Substitutions in a minibinder designed against an LPD29 domain-containing protein

The target was an LPD29 domain-containing protein from Cellulosimicrobium.

Target sequence: MGAADQIVKVPAVEAARRLRAALRVAFPGQKFSVRTRRSTYGHGLSVRWAGGPTQTAVGAVASAFEGRRSDAMTDCSRPVTVTYAGARVRYLVTDIDVYRVDDEQGE

Starting binder sequence: SDEFEKLLKSAKKKGYNVEVEEDNYPPLFDESSKRLTVIDSKGNRLEADVKGFSDKEIADLAIALVKKLEQQQ

Computed backbone of the complex, before any changes:
């Protein structure tokens, strides 16, 4: 069997590693917590940080690692193929949650 | 990992949500953490700290927690 044009499936742990590297490039000096979640309904990532970039800015970076995309017309999600380092990749990640942790709050 | 994925499929068929959340890289706020949660179809929930557990140990614990929830019904 010769080489074929194949999509490389990337598990959530490696997707998390790549996302952390991308965040380091995009937001130098900002410290992030990147977690994986493995569950009955799928694998996800979550990103948490304090201060610094907005959730929108971090979400824009994280979107490169989404493995599924919702289709509002069908109310379904579908796999997404992306390019990483010259390879076609599918991240085995159902969702990415980005969450900036606020400082302490009053009521 | 293959044993944990088999557990996830079995749990789904029984209507249980089993999830493990972990920091793969040191978190900003806390030491690394790893948490197992088991939730039945009625929303009853059991949780456990599984820091330092292998996937096999987590799967065994999840099975025990599912059985505990079943006995409470």
């Amino acid at each position: 069997m010769g080489a074929a044009d194949q999509i490389v499936k990337v598990p959530a742990v490696e997707a998390a590693r790549r996302l952390r590297a991308a965040l380091r490039v995009a937001f130098p000096g900002q410290k992030f917590s990147v977690r994986t979640r493995r569950s009955t309904y799928g694998h996800g990532l979550s990103v948490r940080w304090a201060g610094g970039p907005t959730q929108t800015a971090v979400g824009a970076v994280a979107s490169a690692f989404e493995g599924r995309r919702s289709d509002a017309m069908t109310d379904c999600s579908r796999p997404v193929t992306v390019t990483y380092a010259g390879a076609r990749v599918r991240y085995l990640v159902t969702d990415i949650d980005v969450y900036r942790v606020d400082d302490e709050q009053g009521e | 990992s293959d044993e944990f994925e088999k557990l996830l499929k079995s749990a789904k068929k029984k209507g249980y949500n089993v999830e493990v959340e972990e920091d793969n890289y040191p978190p900003l706020f806390d030491e690394s953490s790893k948490r197992l949660t088991v939730i039945d179809s009625k929303g009853n929930r059991l949780e456990a700290d599984v820091k330092g557990f292998s996937d096999k140990e987590i799967a065994d614990l999840a099975i025990a927690l599912v059985k505990k929830l079943e006995q409470q019904q």

All structures and outcomes were computed, and none was measured in the laboratory.

1. The first candidate changed Y to E at position 25, in a binder loop. Y25 had rested against target R17 and R20 and hydrogen-bonded to the R17 backbone. According to the prediction, the variant bound about as well as the parent sequence (the best design so far, here the starting one), which was retained. E25 lost R17 but formed a salt bridge with R20, so charge pairing may have compensated for the missing ring.

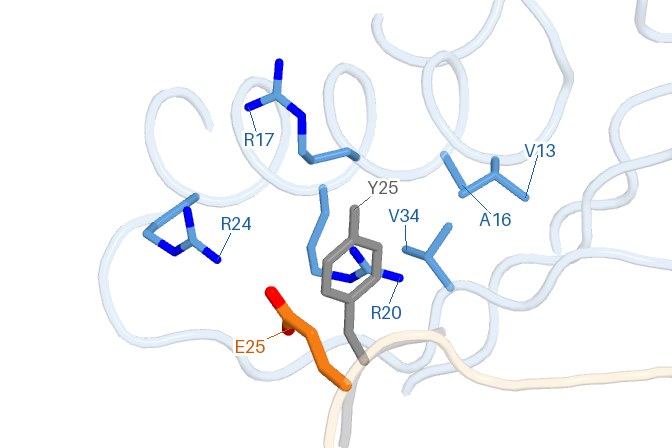
Y to E at binder position 25 near target R17 and R20, with the old side chain gray, the new one orange and target residues blue. Only one of the repeated predictions is pictured each time, with dashes for its possible hydrogen bonds; the discussion ignores those that don't recur across predictions.

2. In the same loop, P was changed to V at position 27. P27 had made no lasting contact with the target. With valine in place, predicted binding was far worse, and the candidate was discarded. No reliable bound arrangement emerged. Contacts did not explain the loss, although proline restricts the backbone and may have held the loop in a useful shape.

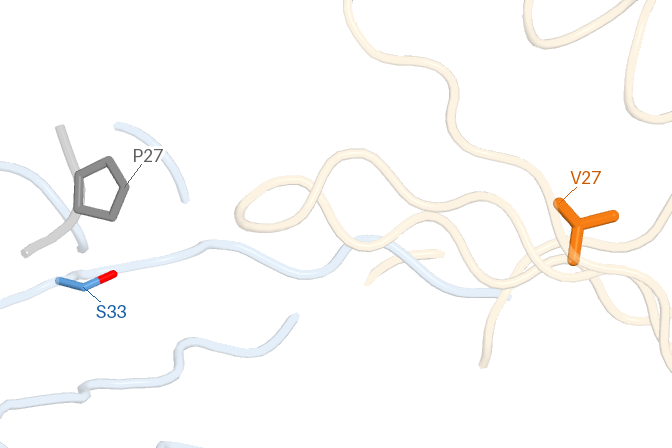
P to V at binder position 27, overlaid on the earlier design's pose near target S33.

3. This candidate combined L to N at position 8, in the binder's first helix, with D to M at loop position 30. L8 had lain against target S39 and T40, while D30 only grazed target R35. The modelled interface bound about as well as before, and the parent sequence stood. N8 gave up S39 but hydrogen-bonded to T40, and M30 merely brushed target K31. A polar contact apparently could replace a nonpolar one beside these hydroxyl-bearing residues.

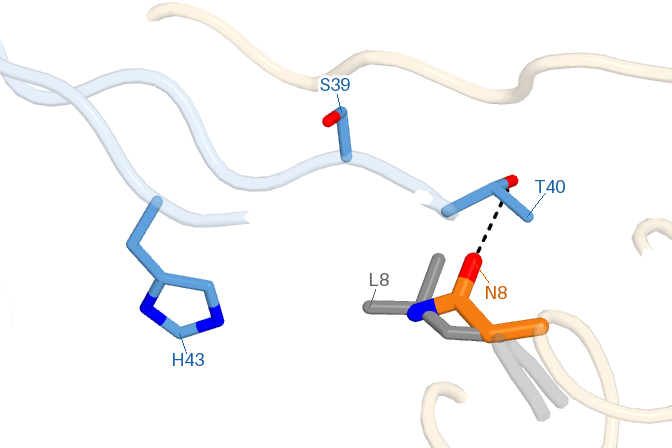
L to N at binder position 8, with target S39, T40 and H43.

4. Near the end of the binder's first strand, D was changed to F at position 23. D23 had lain against target R35 and formed a salt bridge with it. The substitution seemed to hurt predicted binding and was not kept. The model could not place this binder with confidence. Losing the charge pair may have mattered, but that bridge had also vanished in candidate 1 without penalty, so the ring's bulk was another plausible cause.

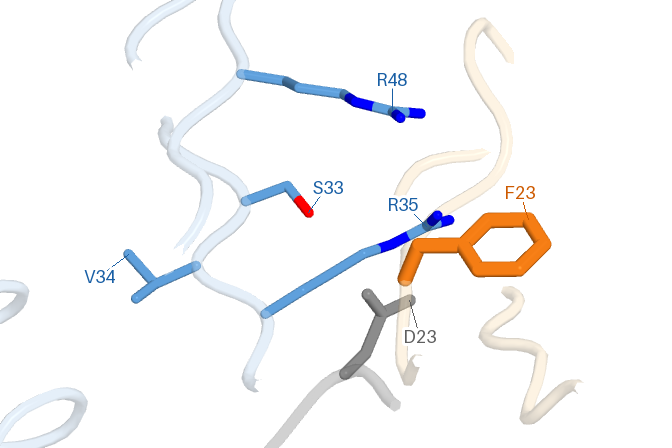
D to F at binder position 23, overlaid on the earlier design's pose near target S33, V34, R35 and R48.

5. Two substitutions came together: E to D at position 5, in the first helix, and E to Y at position 22, in the first strand. Binder E5 had hydrogen-bonded to target H43, and E22 had paired backbone to backbone with target T36. The computed effect on binding was detrimental, and both were dropped. The bound arrangement was uncertain. The shorter aspartate may have fallen short of H43, or tyrosine may have crowded the strand pairing.

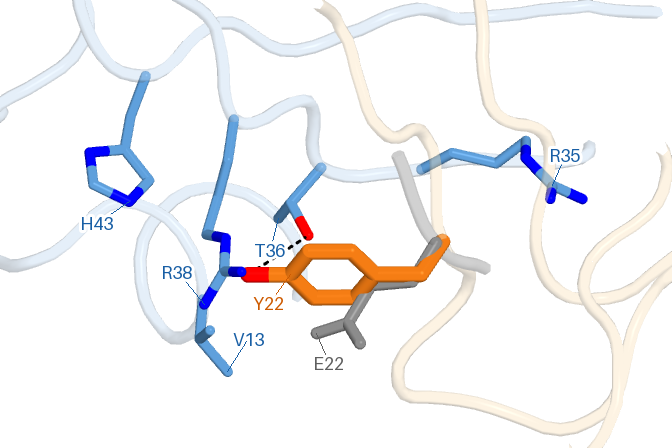
E to Y at binder position 22, with target R35, T36, R38 and H43.

6. The first strand received V to G at position 20 and E to R at position 22. The backbones of V20 and E22 had hydrogen-bonded to those of target R38 and T36, respectively. The binder bearing both was predicted to engage the target far less tightly than the parent sequence, which was retained. No dependable complex was obtained. Glycine tends to destabilize strands, and arginine brought positive charge toward an arginine-rich surface, so either could have been responsible.

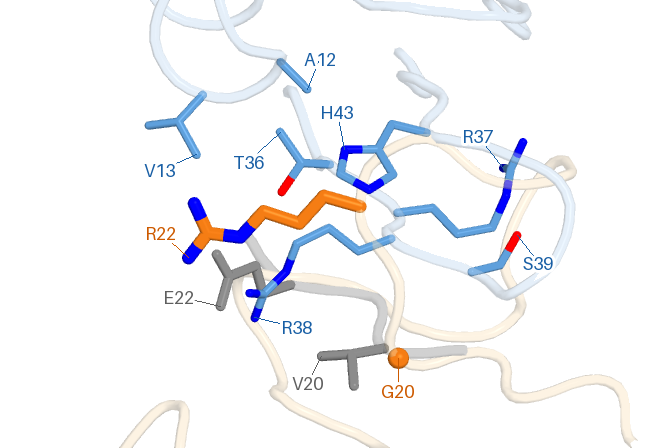
V to G at binder position 20 and E to R at position 22, overlaid on the earlier design's pose along target T36 to S39.

7. In the same strand, V was changed to S at position 18. V18 had hydrogen-bonded through its backbone to target T40. According to the prediction, the variant bound far worse, and it was set aside. Its position on the target was unresolved. Serine can make the same backbone bonds, so valine's branched, nonpolar side chain had probably supported the strand or its packing within the binder.

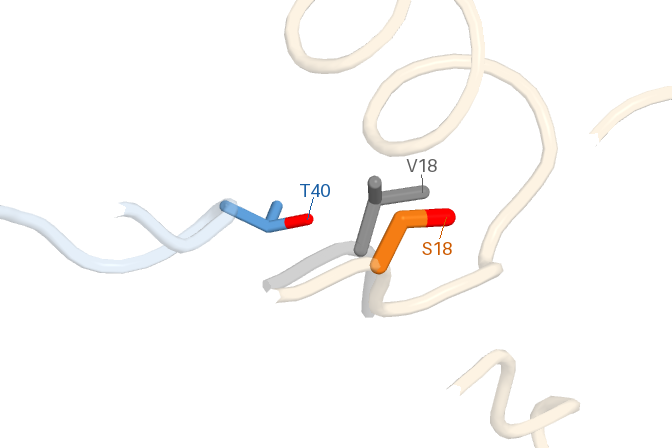
V to S at binder position 18, with target T40.

8. This candidate paired N to L at loop position 24 with S to V at position 33, in the binder's second strand. N24 had touched and hydrogen-bonded to target T36, whereas binder S33 had no persistent target contact. With both in place, the target was engaged better in the prediction, and the candidate became the parent sequence. L24 nestled among target A16, R17, R20 and V34 and paired with the V34 backbone, while V33 met target R35. Leucine appeared to fill a patch between the target's helix and strand and to extend the strand pairing, although neither substitution was tested alone.

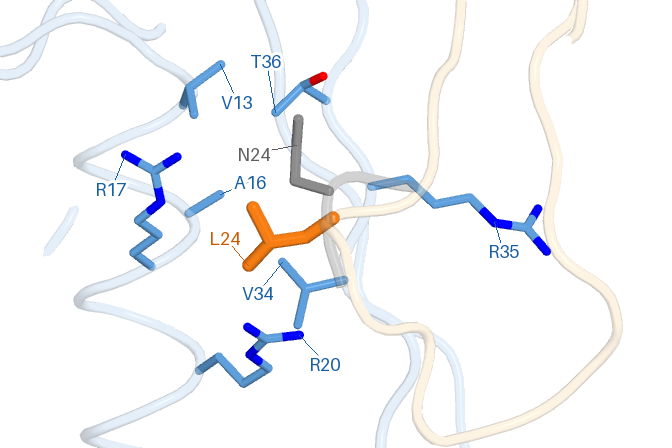
N to L at binder position 24, with target A16, R17, R20, V34 and T36.

9. Next came F to M at position 4, in the first helix, and V to A at position 33. Binder F4 had leaned on target R38, and V33 on target R35. The interface was predicted to bind worse, so the parent sequence was unchanged. M4 scarcely reached R38, and A33 had no regular target contact. Both substitutions uncovered arginine side chains, which probably accounted for the decline, in unknown shares.

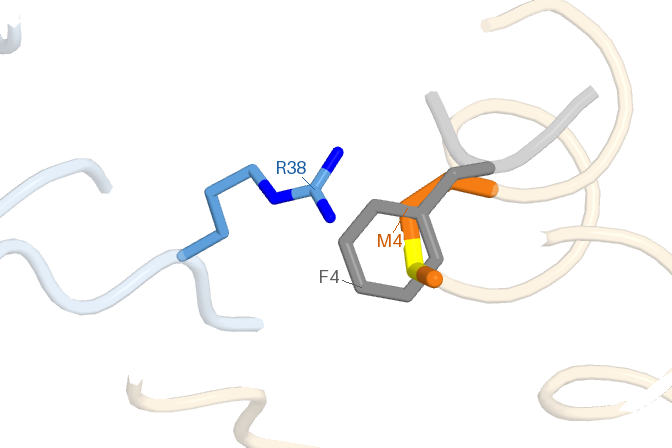
F to M at binder position 4, with target R38.

10. E to Q at strand position 19 was combined with P to I at loop position 26. Binder E19 had lain across target R37 and S39, and the P26 backbone had hydrogen-bonded to target R20. The pair seemed to hurt modelled binding and was not carried forward. Q19 kept only S39, I26 made no lasting contact, and binder L24 lost touch with R20. Removing an acid beside R37 or loosening the loop could each have contributed.

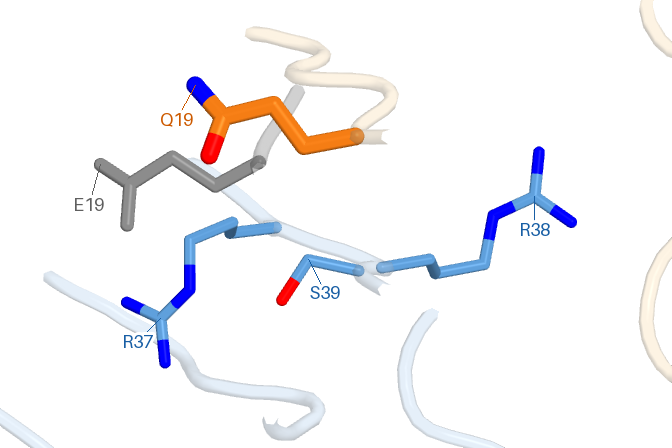
E to Q at binder position 19, with target R37, R38 and S39.

11. A single substitution, F to A at position 4, removed the ring that had rested on target R38. Its predicted effect on binding was detrimental, and F4 was retained. A4 no longer held the target, binder L8 lost target S39, and the salt bridge from binder D55 to R38 disappeared. Consistent with candidate 9, the ring appeared to offer a broad surface that steadied R38 for other contacts.

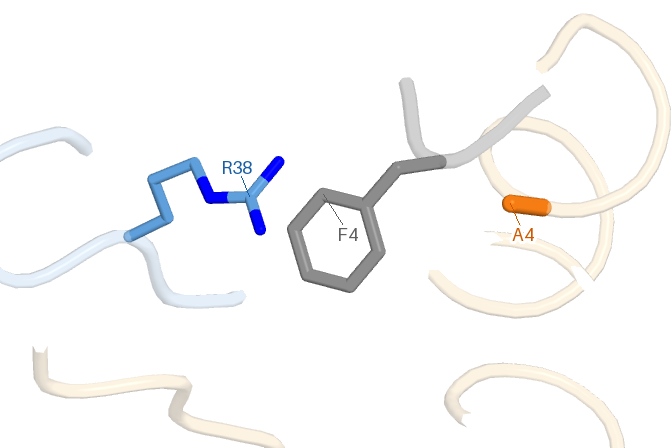
F to A at binder position 4, with target R38.

12. In the first strand, E was changed to M at position 21, where E21 had lain alongside target R35. The binder bearing methionine was expected to engage the target about as tightly as the parent sequence, which stayed in place. M21 preserved the R35 contact, while binder L24 shifted from target R17 and R20 toward V13. A long side chain apparently sufficed here, with or without charge.

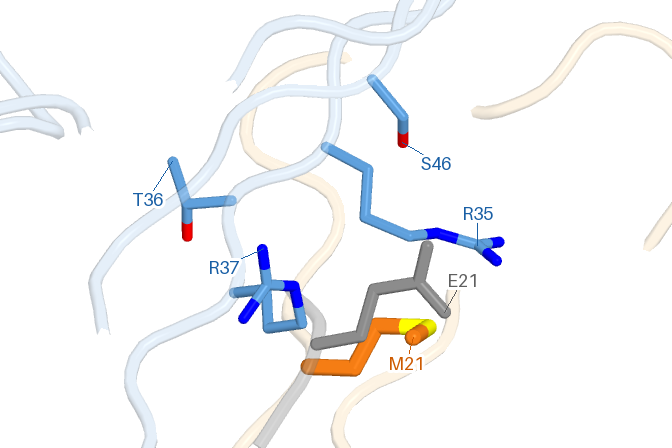
E to M at binder position 21, with target R35, T36, R37 and S46.

13. This candidate changed E to G at position 22, whose backbone had hydrogen-bonded to target T36. According to the prediction, it bound far worse, and it was discarded. No trustworthy docking was found. Glycine's flexibility probably weakened the pairing strand. The losses with tyrosine and arginine here also suggested a preference for glutamate, although both had accompanied other substitutions.

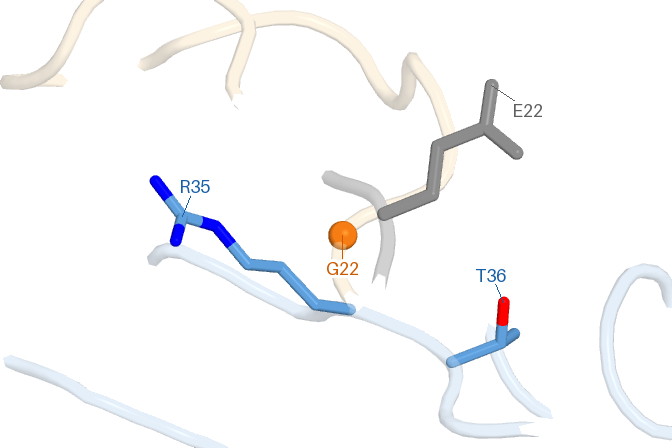
E to G at binder position 22, with target R35 and T36.

14. L to Q at loop position 28 was made with D to E at position 55, in the binder's second helix. L28 had touched target R20, and D55 had formed a salt bridge with target R38. With these in place, modelled engagement was better, and the candidate became the parent sequence. Q28 kept R20 and added a hydrogen bond to the backbone of target F32, E55 maintained the bridge, and binder E21 gained a hydrogen bond to target S46. The amide may have anchored the loop, or glutamate's longer reach may have suited R38.

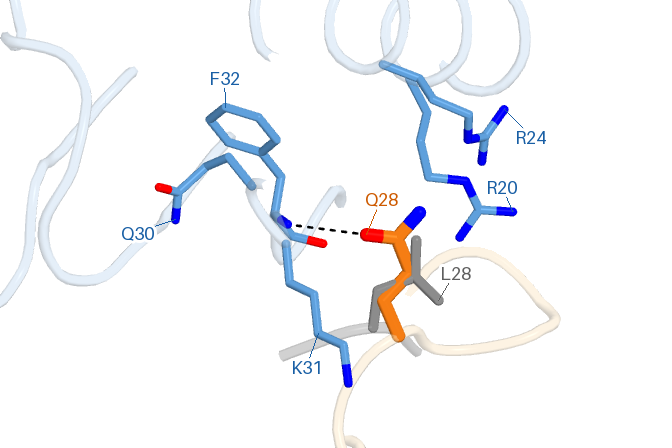
L to Q at binder position 28, with target R20, K31 and F32.

15. At the start of the first strand, N was changed to F at position 17. N17 had rested against target Y41. The variant's interface was predicted to bind better, and it was adopted as the parent sequence. F17 covered both Y41 and target S39, while binder E5 and E21 regained their hydrogen bond to target H43 and salt bridge to target R35, respectively. The broader aromatic surface probably seated this end of the strand more firmly.

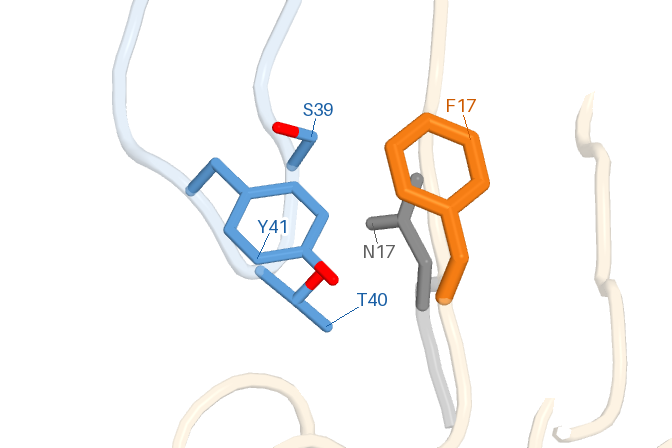
N to F at binder position 17, with target S39, T40 and Y41.

16. V to I at position 18 was combined with E to D at position 55. Binder V18 had touched target T40 and paired with its backbone, and E55 had formed a salt bridge with target R38. The combination seemed to hurt predicted binding and was not kept. I18 retained the backbone bond but lost the packing, and D55 still reached R38. Together with the serine result, this suggested a close fit for valine, although the shorter acid may also have contributed.

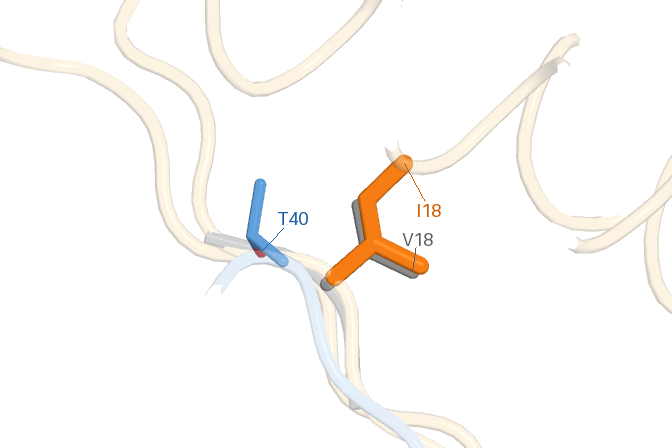
V to I at binder position 18, with target T40.

17. The first strand received E to W at position 19 and V to E at position 20. E19 had touched target R37 and S39, forming a salt bridge with R37, and V20 had paired with the backbone of target R38. The computed effect on binding was strongly detrimental, and the parent sequence was retained. W19 kept both neighbors but lost the bridge, while E20 kept the backbone bond and gained a bridge to R38. These contacts hardly explained so large a loss; replacing valine may have disturbed the binder's own packing.

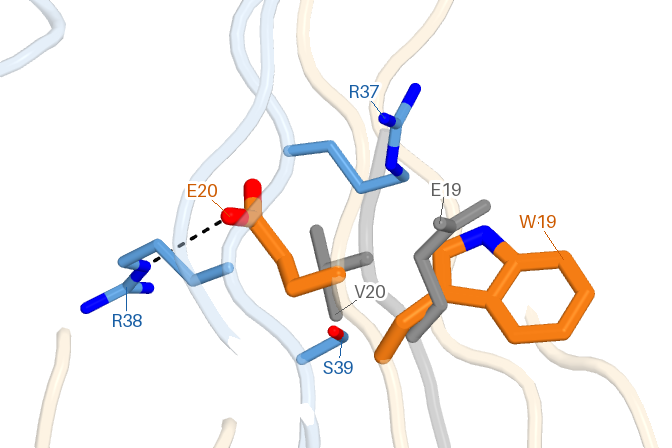
E to W at binder position 19 and V to E at position 20, with target R37, R38 and S39.

The best design overall was candidate 15, which carried F17, L24, Q28, V33 and E55. It had a confidently modelled interface and was predicted to bind far better than the starting design.

Final binder sequence: SDEFEKLLKSAKKKGYFVEVEEDLYPPQFDESVKRLTVIDSKGNRLEADVKGFSEKEIADLAIALVKKLEQQQ

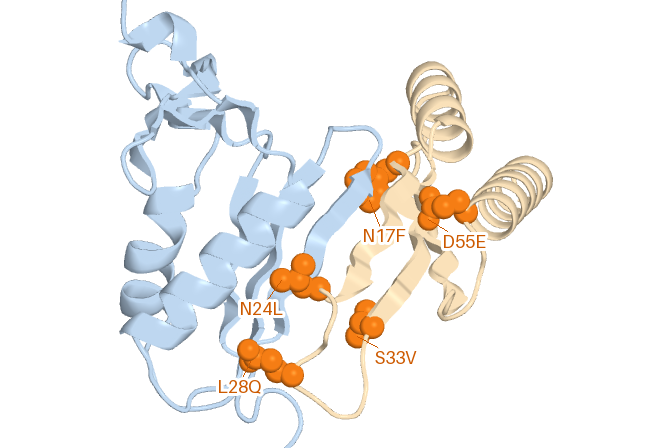
The final complex, with the target pale blue, the binder pale orange and side chains that differ from the start shown as orange spheres.

The predictions favored a binder that paired a strand with the target's exposed strand, joining the backbones of binder positions 18, 20, 22 and 24 to target T40, R38, T36 and V34. Valine was preferred at positions 18 and 20 and glutamate at 22, with the evidence at 20 coming only from paired substitutions. Nonpolar side chains were favored around this strand: F17 against target S39 and Y41, F4 over target R38 and, as a pair, L24 between the target's helix and strand with V33 against target R35.

Acids at binder positions 19, 23 and 55 complemented target R37, R35 and R38, and Q28, introduced together with E55, supplied an amide for the backbone of target F32. Positions 8, 21, 25 and 30 tolerated the alternatives tried. The predictions argued against glycine or serine at the strand's pairing positions, a smaller residue at position 4, a bulky ring at 23 and loss of the loop proline at 27. They also suggested that an extra salt bridge to this arginine-rich surface was no guarantee of improvement.